# Nanobody mutations against a DUF3221 protein

The target is a DUF3221 domain-containing protein from Longimicrobium sp.

Target sequence: MNRMWILLAAALAAGCGMPSAATLPDEAPSIEGTIQQSSAILAGRRILVEATTPVAGREPAAYITVLPGADVLAGSGETVVRASADELVAGARVRVWFTGPVAESLPVQATAGPVLILR

Starting nanobody, numbered sequentially like the target: QVQLVESGGGLVQAGGSLRLSCAASGLISRIIIEGWFRQAPGKEREFVAAISRNGVTSYADSVKGRFTISRDNSKNTQYLQMNSLKPEDTAVYYCAADLLLSGSTTDPRKYWGQGTQVTVSS

A model of the two together, with the target as the first chain:
Amino acid sequence: MNRMWILLAAALAAGCGMPSAATLPDEAPSIEGTIQQSSAILAGRRILVEATTPVAGREPAAYITVLPGADVLAGSGETVVRASADELVAGARVRVWFTGPVAESLPVQATAGPVLILR
Amino acid sequence: QVQLVESGGGLVQAGGSLRLSCAASGLISRIIIEGWFRQAPGKEREFVAAISRNGVTSYADSVKGRFTISRDNSKNTQYLQMNSLKPEDTAVYYCAADLLLSGSTTDPRKYWGQGTQVTVSS
Repeated sequence: MNRMWILLAAALAAGCGMPSAATLPDEAPSIEGTIQQSSAILAGRRILVEATTPVAGREPAAYITVLPGADVLAGSGETVVRASADELVAGARVRVWFTGPVAESLPVQATAGPVLILR
Repeated sequence: QVQLVESGGGLVQAGGSLRLSCAASGLISRIIIEGWFRQAPGKEREFVAAISRNGVTSYADSVKGRFTISRDNSKNTQYLQMNSLKPEDTAVYYCAADLLLSGSTTDPRKYWGQGTQVTVSS
């Protein structure tokens, strides 16, 4: 075995290919499900997401405001790219992390932090 | 069904500050998002700042760190604090709101104020 290749691999990993700006939180999403309704609002979009698998203690559905500048990403979880909020349409599968306070209603009303569109 | 009245515009030197106000009346309980847009001569209206019903804020990149949107729910008034003003901030500033009208859950109706002029001189 040639120990020189181990050192070269380490050096390359340290200096090049800085990660893109597209990252997701480490914690579990606040809701994962399918967009049932979506419309453009004054600034951003409003979506209704219904959870794919309701779990006790988690929200079964949410009305979510997606403001301009929210991180809208797309991918399969490991590899993500930036996407347009225009892709947040009925039928899309999404993971949403809420930010700020959540209004207690049925469904709850929340504001999106990052949004991942599952492709 | 909602009236929006802007105030606080005017002439200010570069580096100065202004605070815009937008007072809302009417069906204010139906408002889901409020914000500010601006339009410079010869340009399209552009997003400046927004605040959701839940108090989460968003800003255009060109104003981040200089502008702050806030709301006083007791007065039904939102504010845009504009600091470190630049000549390129010169525009008519419009406050705006989206309301969910009866029978709609996701199709909001947009309401606009009449606009207030902000002029930043060098």

All structures and binding changes here are computed by a model, not measured.

## 1. S58D

Grafting S58D onto the starting design greatly improves its predicted grip on the target. In CDR2, Ser58 packs against target Leu67 and Pro68 and hydrogen-bonds to the Pro68 backbone. Asp58 keeps Leu67 but bonds to the Gly69 backbone instead. A carboxylate accepts backbone hydrogen bonds well, which may explain the gain. The mutation carries forward.

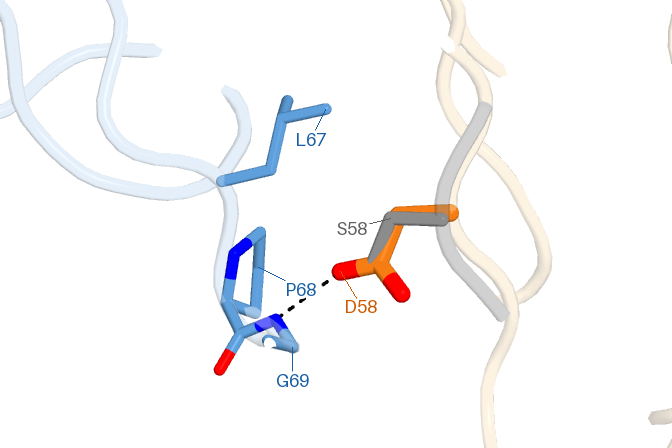
S58D beside target Leu67, Pro68 and Gly69, with the old side chain gray, the new one orange and target residues blue. Throughout, dashed lines are the polar contacts of just the one model drawn; some don't hold up in repeat predictions, and the text doesn't count them.

## 2. N54W/D98P

The binding prediction for N54W/D98P is a large loss. Asn54 in CDR2 normally hydrogen-bonds to the backbone at target Pro101 and Gln109, while Asp98 in CDR3 packs against target Ile41 and Leu42 and bonds to the Leu42 backbone. The mutant cannot be placed reliably. Either tryptophan's bulk or proline's rigidity could be responsible.

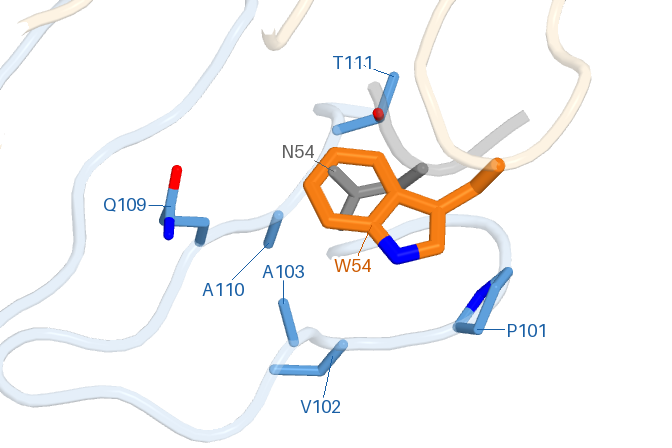
N54W near target Pro101, Ala103 and Gln109.

## 3. V56D

Once V56D is made, the modelled interaction is severely undermined. Val56 in CDR2 rests against target Leu67, Thr99 and Thr111, whereas Asp56 keeps only Thr111. In CDR3, contact with target Ser39 passes from Pro108 to an Asp107 hydrogen bond. A charge probably suits the patch around Leu67 less well than valine's nonpolar branch.

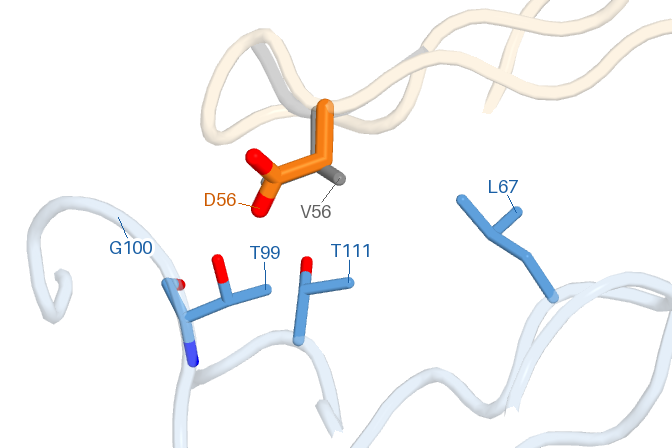
V56D among target Leu67, Thr99 and Thr111.

## 4. D98R

Relative to the best design so far, D98R is predicted to bind far worse. No dependable binding mode emerges. Arginine is longer than aspartate, oppositely charged and a hydrogen-bond donor, so it probably cannot reproduce Asp98's bond to the target's Leu42 backbone.

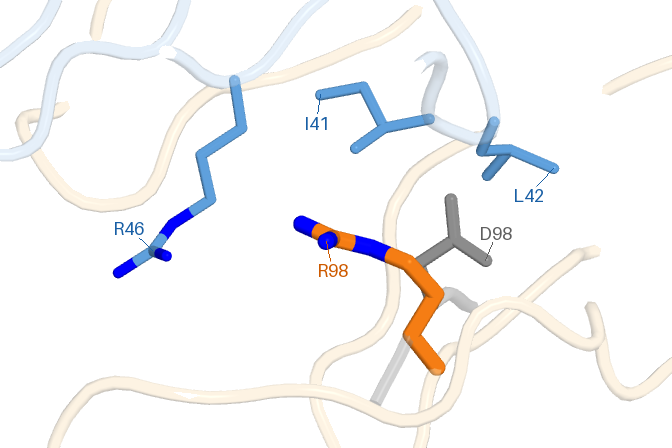
D98R laid onto the earlier pose, beside target Ile41, Leu42 and Arg46.

## 5. E34V

Adding E34V sharply loosens the predicted grip. Glu34 in CDR1 only grazes target Leu42, and Val34 makes no consistent target contact. So small a contact change does not explain the loss.

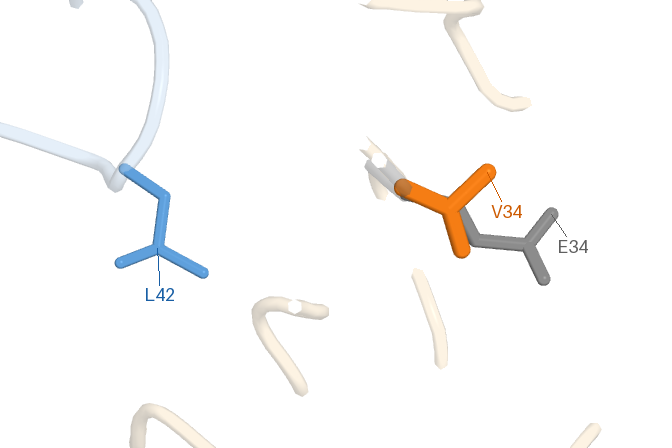
E34V near target Leu42.

## 6. G35S/T105A

For G35S/T105A, the computed verdict is a large loss. Gly35 in CDR1 just brushes target Leu42, while Thr105 in CDR3 hydrogen-bonds to target Gln37 and leans on Tyr63. The mutant's position on the target is uncertain. Serine adds bulk and alanine removes a hydroxyl, but their effects cannot be separated.

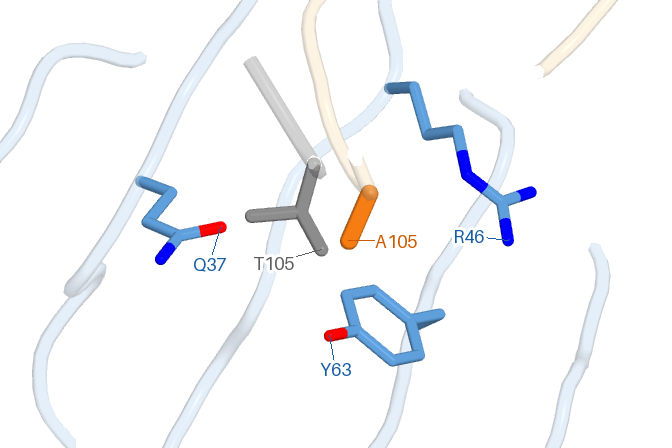
T105A near target Gln37, Arg46 and Tyr63.

## 7. T105G/T106V

With T105G/T106V in place, the predicted interaction is strengthened. Gly105 gives up threonine's bond to target Gln37 and uses its backbone to bond with Arg46 and Tyr63. Its CDR3 neighbor Thr106 touches target Gln37 and bonds through its backbone to Ser39, whereas Val106 packs broadly across Gln37, Ser38, Ser39, Arg46, Ile47 and Tyr63. The binder's Asp107 gains a bond to Ser39 as Pro108 leaves that residue.

Glycine's flexibility may let the nonpolar valine settle against these target strands, though neither mutation is tested alone. Both carry forward.

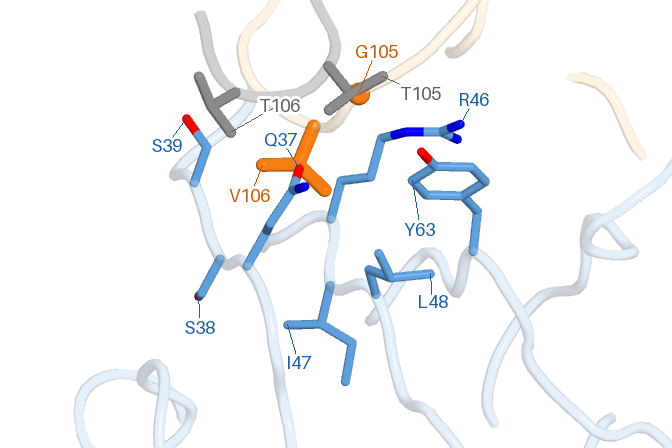
T105G/T106V against target Gln37, Ser38, Ser39, Arg46, Ile47 and Tyr63.

## 8. D98V/V106Q

Compared with the best design so far, D98V/V106Q is expected to bind much worse. The nanobody adopts a different pose. Val98 abandons target Ile41 and Leu42 for target Leu106 and Pro107, and the binder's Gln106 only skims Gln37 and Tyr63. Losing both the bond to Leu42 and valine's broad packing plausibly unseats CDR3.

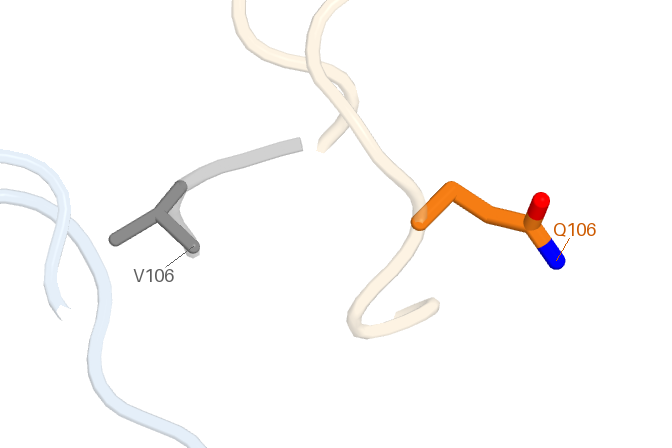
V106Q with the old binder laid onto the new pose, where no target residue is close enough to draw.

## 9. V106Q

Grafting V106Q alone onto the best design so far loosens its predicted grip. Gln106 behaves like the original threonine, touching target Gln37 and bonding through its backbone to Ser39. The binder also loses the bonds from Gly105 to Tyr63 and Asp107 to Ser39. This site appears to prefer a compact nonpolar side chain. The loss is smaller than in mutant 8, suggesting that D98V adds harm there.

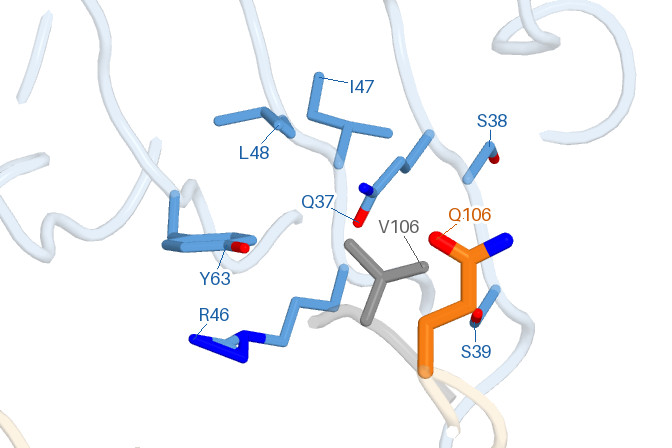
V106Q beside target Gln37, Ser39, Arg46 and Tyr63.

## 10. S52P/S104R

The binding forecast for S52P/S104R is a large loss. Ser52 in CDR2 hydrogen-bonds to target Thr111, and Ser104 in CDR3 lightly touches target Tyr63. The model finds no trustworthy arrangement for the mutant. Proline could distort CDR2, or arginine could crowd CDR3.

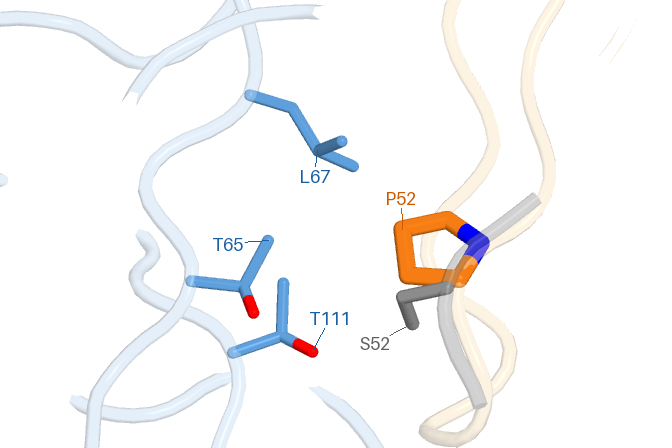
S52P laid onto the earlier pose, near target Thr65, Leu67 and Thr111.

## 11. S52T/P108V

Once S52T/P108V is made, the modelled interaction is stronger. Thr52 trades serine's bond to target Thr111 for packing against Leu67, and Val108 in CDR3 rests on target Ile41 as proline does. The binder's Val56 loses Thr99, and Gly105 loses its bond to Tyr63. Threonine's extra methyl or a freer CDR3 backbone may outweigh these losses. Both mutations carry forward.

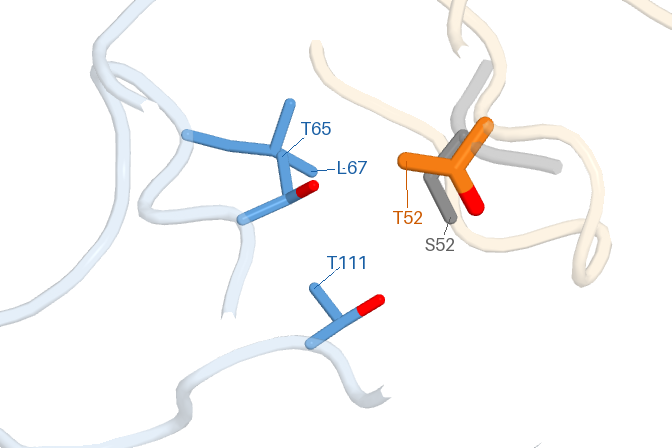
S52T near target Thr65, Leu67 and Thr111.

## 12. D58T/D98N

Relative to the best design so far, D58T/D98N is predicted to bind worse. Thr58 still meets target Leu67 but lacks the Gly69 bond. Asn98 retains aspartate's contacts with target Ile41 and Leu42, including the backbone bond. The contacts point toward position 58, although the lost charge at 98 may also matter.

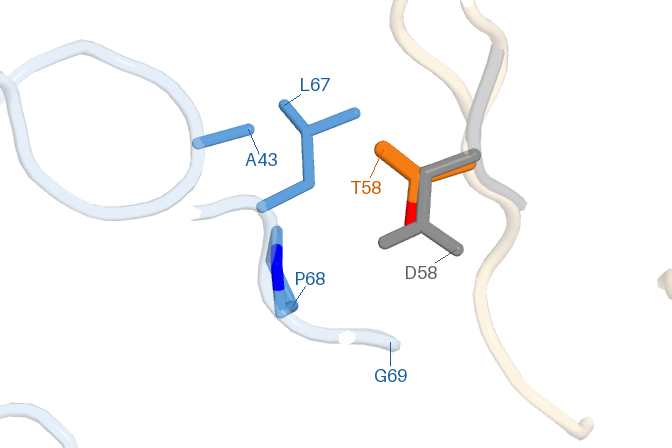
D58T near target Ala43, Leu67, Pro68 and Gly69.

## 13. T52S/D58R

Introducing T52S/D58R greatly weakens the predicted grip. Both original residues pack against target Leu67, and the mutant has no reliable pose. Earlier designs accommodate Ser52, so the likelier cause is Arg58, which is bulky and poorly suited to replacing aspartate's bond to target Gly69.

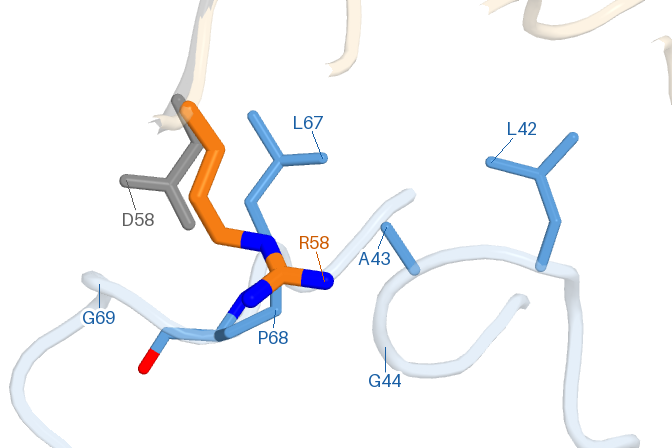
D58R laid onto the earlier pose, near target Ala43, Leu67, Pro68 and Gly69.

## 14. D58G/D107T

The computed binding result for D58G/D107T is a loss. Gly58 has no side chain to bond with target Gly69 and scarcely reaches Leu67. Thr107 only brushes target Ser39, where aspartate makes a hydrogen bond. The binder's Asn54 also loses its bond to the Pro101 backbone. Either mutation could contribute.

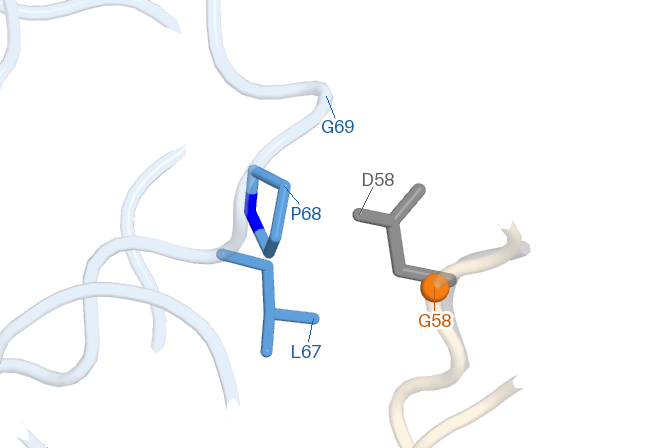
D58G beside target Leu67, Pro68 and Gly69.

## 15. D107E

With D107E made, the predicted interaction is about the same as in the best design so far, which stays unchanged. The longer Glu107 merely grazes target Ser39, and Asn54 again loses its bond to Pro101. Both bonds therefore seem dispensable, which makes D58G the likelier cause of the loss in mutant 14.

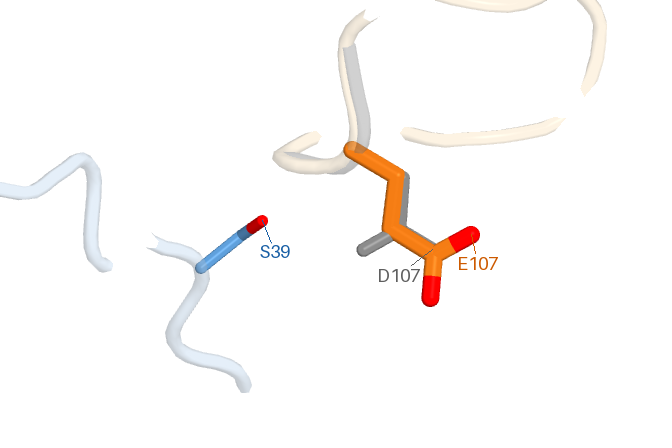
D107E near target Ser39.

## What the target favors

The best design overall is mutant 11, carrying S52T/S58D/T105G/T106V/P108V. It has a confidently modelled interface and is predicted to bind far better than the start.

Final sequence: QVQLVESGGGLVQAGGSLRLSCAASGLISRIIIEGWFRQAPGKEREFVAAITRNGVTDYADSVKGRFTISRDNSKNTQYLQMNSLKPEDTAVYYCAADLLLSGSGVDVRKYWGQGTQVTVSS

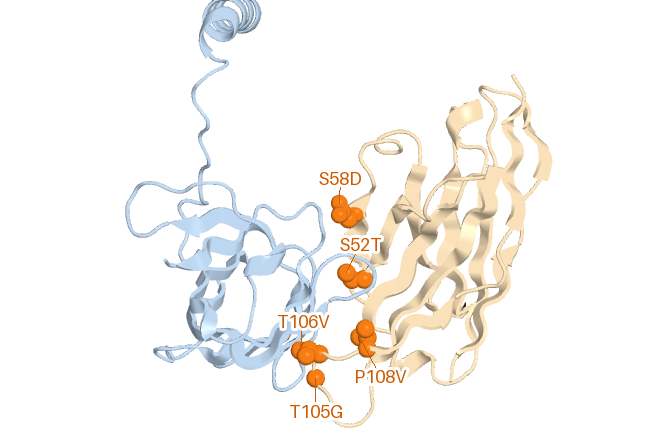
The final complex, with the target pale blue, the binder pale orange and side chains that differ from the start as orange spheres.

Around target Leu67, the predictions favor compact CDR2 side chains: nonpolar Val56, Thr52 and, most clearly, Asp58, which bonds to the Gly69 backbone.

Target Ile41 and Leu42 form a nonpolar anchor, covered by the binder's Ile33, framework Phe37 and Val108. Here the predictions favor a short hydrogen-bond acceptor at binder position 98, preferably aspartate. Along the target strands bearing Gln37, Arg46 and Tyr63, they favor flexible Gly105 paired with compact, nonpolar Val106. Binder position 107 takes aspartate or glutamate.

The predictions argue against aspartate at 56, arginine at 98, glutamine at 106 and valine at 34, despite that last position's minimal contact. Replacing Asp58 and introducing proline at 52 or 98 also look unfavorable, though that evidence comes from paired mutations.